The target was an addiction module antidote protein of the HigA family from Sutterellaceae, possibly a single domain of it: MKVKPIPEKTALPPGSMIGEMLAMQQISLSRFASALEMTETDAESLLAGSLPLTDAIAKKLETLLDLPAHFWLGLEASYRSDLKK

The starting binder was a nanobody of 121 residues: QVQLVETGGGLVQPGGSLRLSCAASGFISRVYLSGWARQVPGKGLEWVSYILDDGTIRYQDSVKGRFTISRDNAKSTVYLQMNSLKPEDTAVYYCATVAPGEGSSPPYFSWGQGTQVTVSS

A model of the two together, with the target as the first chain:
């Protein structure tokens, strides 16, 4: 698997990383949405960066993807900070 | 862009050791995560071990005490020392990095091509 290029001068949401991990772990959108207790539409919004990554979502991501909630919250904070610039 | 290259895989007998290396093709001044994941035949990808930028190190329960992750920041290289290898450790091992983007670019997630580890008598 090759390194993906960094998009030029666009803020990328944590959701793009989540999407990569779902693909690598073979987790479908329906399983992802179910694990996060949300609709598939809301799950797609999270992956696109349109839905904020809250503490509750981060804890569910920790269970599903095996990375600590504070890791996800750090990425979200960085993304939201980049949006304000 | 940064490319990750894994080396150190191979065929080894049970009880043997291997040391995996993952070198970045370019300079990475800071990383949020450096780690190793593996894909065991017939299973999906699973984390083996990772180091976060706050110093957190995690190991999968099945490898604790046998595997050691380390990172050489000066060389932008992460290592996985694998001791007391078992047939169930047979997998393709991928290194992973989450890093800040260049300049004002957002963070990104990178994988290597993977290196095969086969533990068989």
């Amino acid at each position: 698997m090759k390194v993906k290029p960094i998009p030029e001068k666009t803020a990328l949401p944590p959701g793009s990383m989540i999407g990569e991990m779902l693909a690598m772990q073979q987790i479908s959108l329906s399983r992802f949405a179910s694990a996060l207790e949300m609709t598939e539409t809301d799950a797609e919004s999270l992956l696109a960066g349109s839905l904020p990554l809250t503490d509750a979502i981060a804890k569910k991501l920790e269970t599903l993807l095996d990375l600590p909630a504070h890791f996800w919250l750090g990425l979200e904070a960085s993304y939201r900070s980049d949006l304000k610039k | 862009q940064v490319q990750l290259v894994e080396t150190g895989g191979g065929l080894v007998q049970p009880g043997g050791s291997l040391r995996l290396s993952c070198a970045a093709s370019g300079f990475i001044s800071r990383v949020y995560l450096s780690g190793w994941a593996r894909q065991v035949p017939g299973k999906g990808l699973e984390w083996v071990s990772y180091i976060l930028d706050d110093g957190t190190i995690r190991y999968q329960d099945s490898v604790k005490g046998r595997f050691t992750i380390s990172r050489d920041n000066a060389k932008s290289t992460v290592y996985l020392q694998m001791n007391s290898l078992k047939p169930e450790d047979t997998a393709v091992y991928y290194c992973a990095t989450v890093a800040p983007g260049e300049g004002s670019s957002p963070p990104y997630f990178s994988w290597g091509q993977g290196t095969q580890v086969t533990v068989s008598s």

Residues are numbered sequentially along each chain, not by an antibody scheme. The site combined helical target residues, including Met17, Met21, Met24, Phe71 and Leu75, with the Asp66–Pro68 loop and the N-terminal stretch. The binder's CDR2 faced the loop, while CDR1, CDR3 and the framework covered the helices. All structures and outcomes described here were computed, and none was measured.

The first variant, S104K/F109L, altered CDR3, where Ser104 grazed target Asp82 and Phe109 packed against target Met17, Glu20 and Met21. It came out far ahead in the prediction and became the running best. Lys104 found no stable partner, while Leu109 kept both methionines. The smaller, more flexible leucine may have fitted them better, although neither substitution was tested alone.

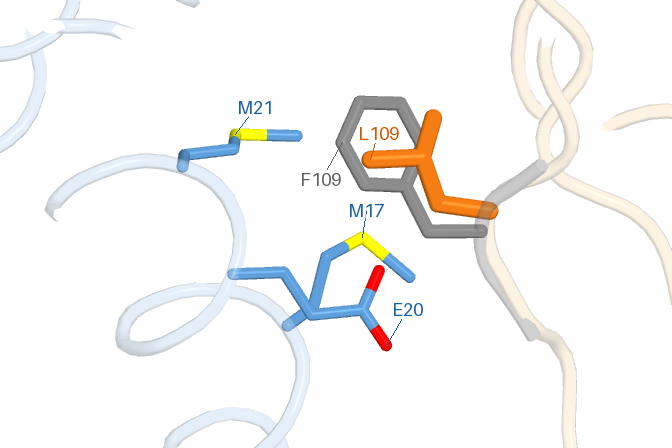
F109L is shown with target Met17, Glu20 and Met21, with the old side chain gray, the new one orange and target residues blue. The close-ups each come from a single predicted structure, whose polar contacts are dashed; the description keeps to bonds found in a majority of the models.

P107F/L109F replaced a proline resting on target Leu75 and returned phenylalanine to the methionines. The modelled interface deteriorated. Phe107 reached target Leu12, Pro13 and Pro14 as well as Leu75, and Phe109 regained Glu20. The added contacts may not have compensated for losing proline's restraint on the loop, or leucine's fit.

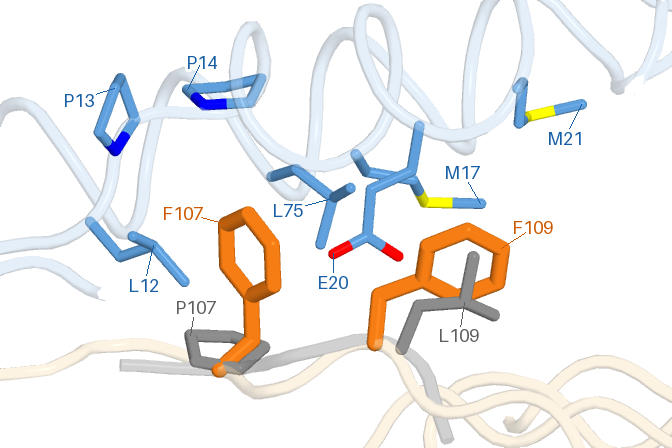
P107F/L109F is shown with target Leu12, Pro13, Pro14, Met17, Met21 and Leu75.

V98P/P107F combined the same substitution at 107 with one at Val98, which lay against target Met17 and Phe71. This variant fell far behind, and no reliable binding mode was predicted. Moving a proline to the base of CDR3 may have distorted the loop.

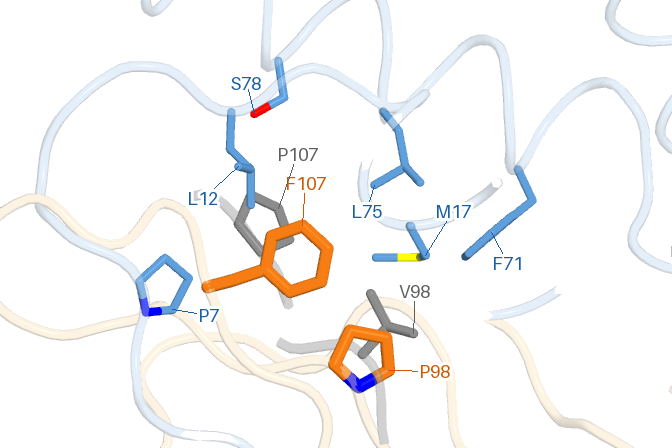
V98P/P107F is shown with target Met17, Phe71 and Leu75.

P100R/G101Y changed two CDR3 residues that had no persistent contact with the target. The modelled interface improved, and this variant became the running best. Arg100 formed a salt bridge with target Asp82, despite the nearby positive charge of Lys85, and Tyr101 packed on target Ile6. Binder Val2 and Gln3 also met the target's N-terminal stretch, and Tyr32 gained a hydrogen bond to target Ser78. Together, the substitutions probably helped by extending the interface at its edge.

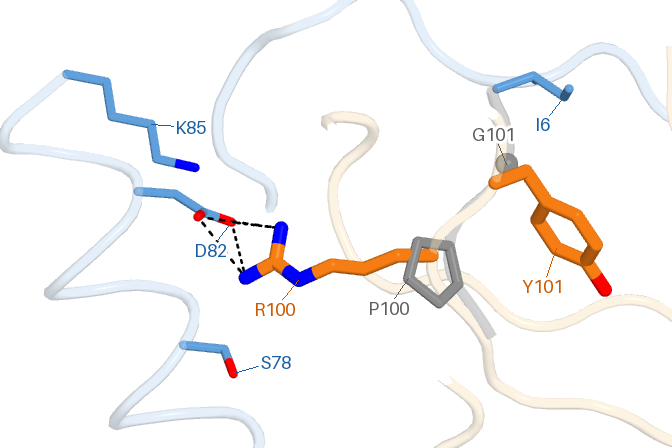
P100R/G101Y is shown with target Ile6, Asp82 and Lys85.

Y50F/V98Y removed the hydroxyl from CDR2 Tyr50, which hydrogen-bonded to the backbone of target Asp66 and packed on Leu67 and Pro68, and enlarged the valine beside target Met17 and Phe71. The prediction placed it far behind. Phe50 kept the packing without the hydrogen bond, Tyr98 exchanged Phe71 for Leu75, and binder Trp47 lost its bond to the backbone of target Leu65. Lost polar anchors or crowding at 98 could each have been responsible.

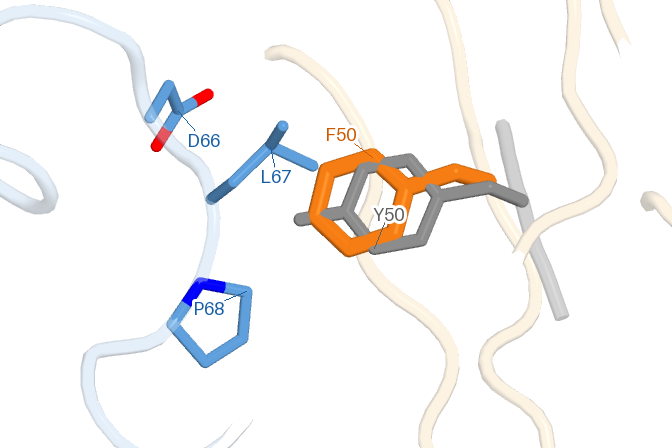
Y50F is shown with target Asp66, Leu67 and Pro68.

In Y32R/V98N, the substitutions fell on CDR1 Tyr32, which contacted target Leu75 and Ser78, and on Val98, next to target Met17 and Phe71. The modelled interface deteriorated severely, leaving no trustworthy pose. Both new side chains were polar and presumably suited this largely hydrophobic surface poorly.

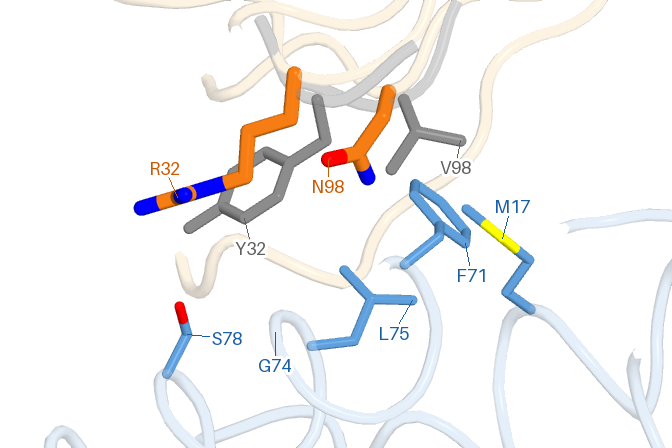
Y32R/V98N is shown with target Met17, Phe71, Leu75 and Ser78.

R100Y/S105Q replaced the arginine paired with target Asp82 and a serine that brushed target Ile6. It came out far behind in the prediction. Tyr100 hydrogen-bonded to Asp82 and Gln105 packed against it, but binder Val2 and Tyr101 both lost Ile6. Neutral contacts seemed a poor exchange for the salt bridge, which may also have positioned the loop.

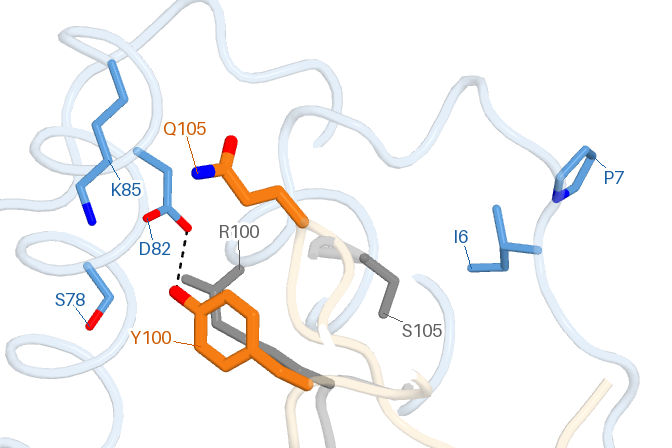
R100Y/S105Q is shown with target Ile6, Asp82 and Lys85.

E102L/L109I involved Glu102, on target Ile6, and Leu109, which in the running best touched target Met17, Glu20 and Met21 and made a backbone hydrogen bond to Lys4. The prediction was essentially unchanged, and the running best was retained. Leu102 still met Ile6, while Ile109 kept the backbone bond and Met17 but lost its other two neighbors. Both positions appeared to tolerate these aliphatic residues, unless opposing effects cancelled.

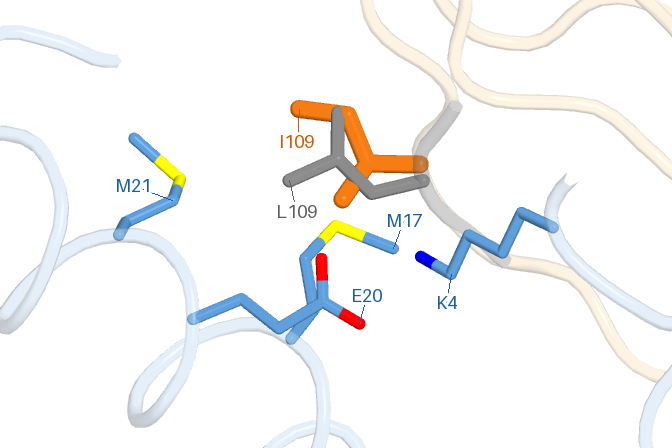
L109I is shown with target Lys4, Met17, Glu20 and Met21.

Y50R/K104R placed arginine at the tyrosine on the target's Asp66–Pro68 loop and at Lys104, which by then packed on target Lys9. A large deterioration followed in the modelled interface. Arg50 kept the backbone hydrogen bond and added a salt bridge to Asp66, but lost Pro68, while Arg104 lay near target Lys85. Loss of the ring's packing or repulsion between like charges may have outweighed the new bridge.

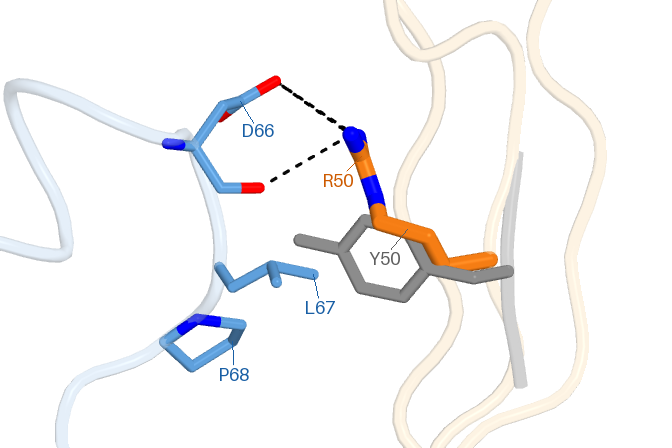
Y50R is shown with target Asp66, Leu67 and Pro68.

P106V/S110Y altered Pro106, nestled against target Pro7, Thr10, Ala11 and Leu12, and Ser110, which only skimmed target Lys4. The variant finished far behind in the prediction. The binder shifted, with Val106 on target Asp82 and Tyr110 on Lys9, and framework Leu45 lost its backbone bond to target Met24. Proline may have been holding CDR3 against the N-terminal stretch, though the bulkier Tyr110 could also have displaced it.

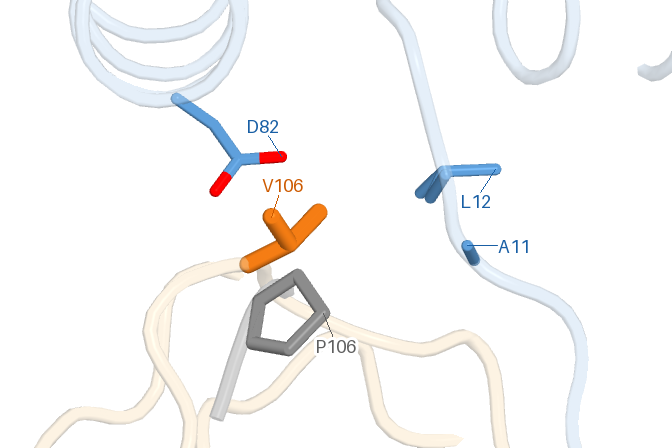
P106V is shown with target Ala11, Leu12 and Asp82.

Y50E/Y101M exchanged two tyrosines, one on the target's Asp66–Pro68 loop and the other on target Ile6. The modelled interface deteriorated sharply, and the binder could not be placed with confidence. A glutamate near Asp66 would be expected to repel it, besides lacking a ring for packing.

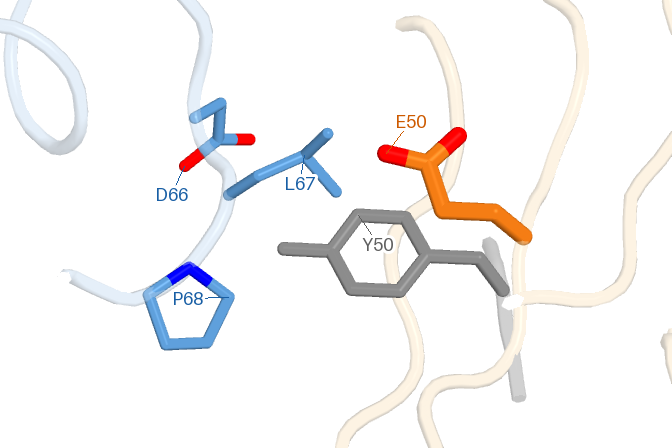
Y50E is shown with target Asp66, Leu67 and Pro68.

D54N/P106G neutralized the CDR2 aspartate hydrogen-bonded to target His70 and removed the proline ring from target Pro7 and Thr10–Leu12. It came out behind in the prediction. Asn54 preserved the bond, whereas Gly106 made only glancing contact with target Leu12, Ser78 and Asp82. Lost packing and greater flexibility at 106 therefore seemed the likelier cause.

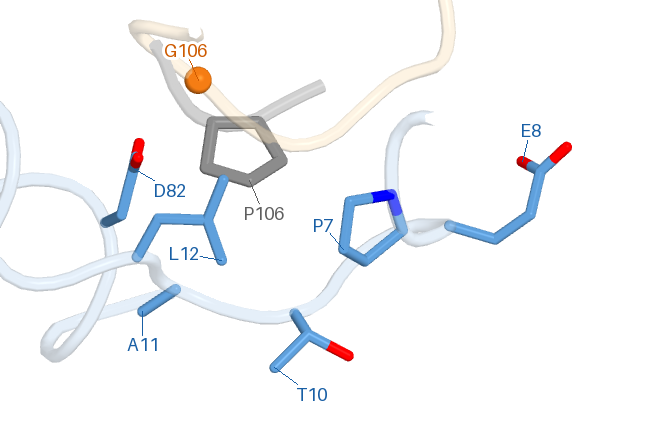
P106G is shown with target Pro7, Thr10, Ala11 and Leu12.

Y50I/V98K changed both the tyrosine bonded to target Asp66 and the valine against target Met17 and Phe71. The prediction put it far behind, without a credible pose. Isoleucine could not supply the side-chain hydrogen bond, and lysine would probably have buried a charge among nonpolar residues.

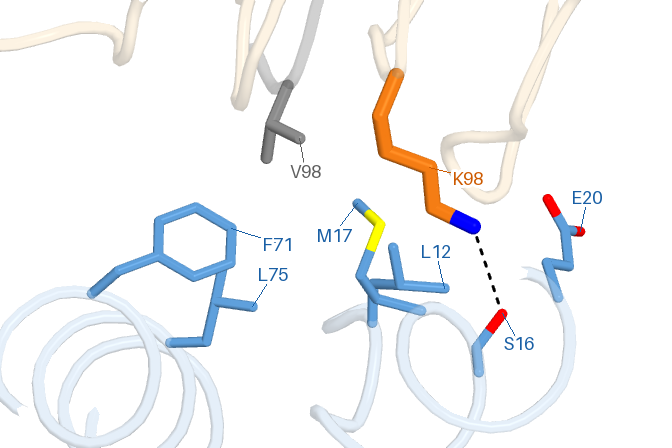
V98K is shown with target Met17, Phe71 and Leu75.

Y50K/S110E introduced opposite charges at Tyr50, on the target's Asp66–Pro68 loop, and Ser110, at the fringe of target Lys4. The modelled interface deteriorated greatly. In a shifted pose, Lys50 formed a salt bridge with Asp66 and a hydrogen bond to target Gln25, Glu110 scarcely reached Lys4, and binder Tyr32 lost target Leu75 and Ser78. As with arginine, charge pairing apparently could not replace tyrosine's fit.

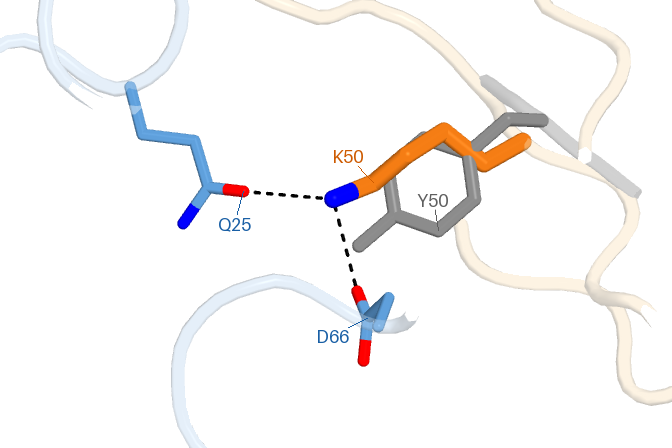
Y50K is shown with target Gln25 and Asp66.

Y50E/P106V altered the tyrosine on target Asp66–Pro68 together with the proline on target Pro7 and Thr10–Leu12. It fell far behind in the prediction and yielded no dependable pose. Two separate anchors had probably been weakened at once.

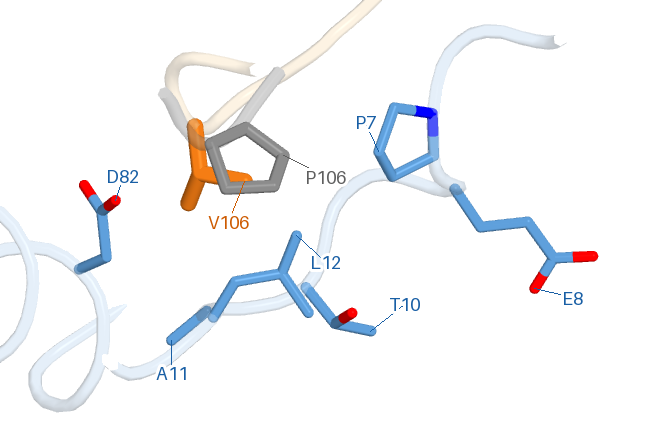
P106V is shown with target Pro7, Thr10, Ala11 and Leu12.

K104S/P106I restored serine where lysine touched target Lys9 and put isoleucine at the proline beside target Pro7 and Thr10–Leu12. The modelled interface deteriorated considerably. Ser104 had no lasting contact, and Ile106 retained only Thr10 and Leu12. Along with the valine and glycine results, this suggested that proline's shape mattered more than hydrophobicity alone.

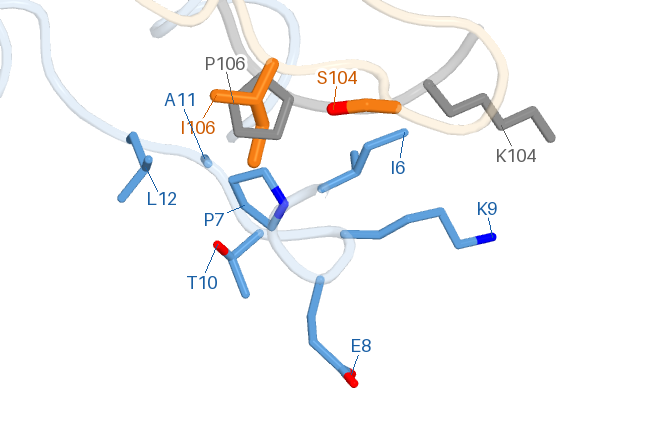
K104S/P106I is shown with target Pro7, Lys9, Thr10 and Leu12.

Y101L/Y108P replaced Tyr101, on target Ile6, and Tyr108, which lay along target Lys4, Ile6 and Pro7. This variant came out far behind in the prediction. Neither new residue held a contact, the pose moved, and binder Val2 and Gln3 lost the target's N-terminal stretch. The broad rings had probably helped to secure that segment, and Pro108 may also have bent CDR3.

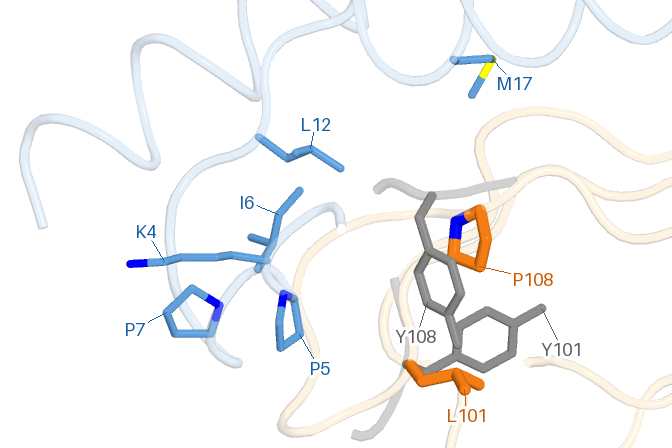
Y101L/Y108P is shown with target Lys4, Ile6 and Pro7.

The best design overall was thus P100R/G101Y/S104K/F109L, which had a confidently modelled interface and came out far ahead of the start in the prediction: QVQLVETGGGLVQPGGSLRLSCAASGFISRVYLSGWARQVPGKGLEWVSYILDDGTIRYQDSVKGRFTISRDNAKSTVYLQMNSLKPEDTAVYYCATVARYEGKSPPYLSWGQGTQVTVSS

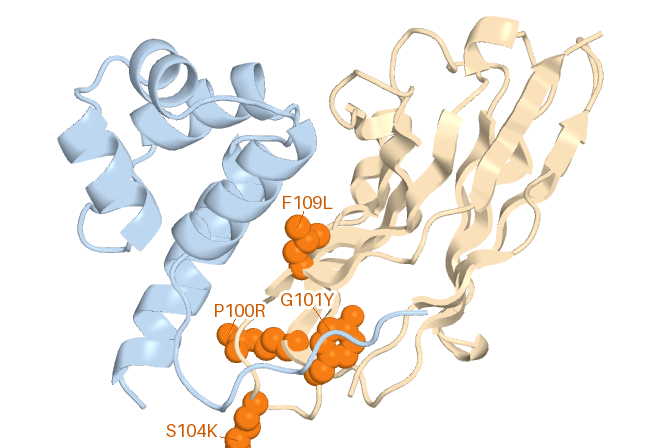
The final complex is shown with the target pale blue, the binder pale orange and the substituted side chains as orange spheres.

Because substitutions were always paired, the preferences at single positions remained inferences. On the helical surface, the predictions favored compact nonpolar binder residues: valine at 98 against target Met17 and Phe71, and leucine, or perhaps isoleucine, at 109 against Met17. At the target's Asp66–Pro68 loop they favored Tyr50, which offered both a ring and a hydrogen bond, flanked by binder Trp47 and Arg58. Target Leu75 was best met by Tyr32 and Pro107, its N-terminal stretch by Pro106, Tyr101 and Tyr108, and Asp82 by the positive charge of Arg100, with Lys104 retained beside target Lys9. The predictions disfavored polar, bulky or proline residues at 98, trading Tyr50 for a charge, and replacing the prolines at 106 and 107, even when new contacts appeared.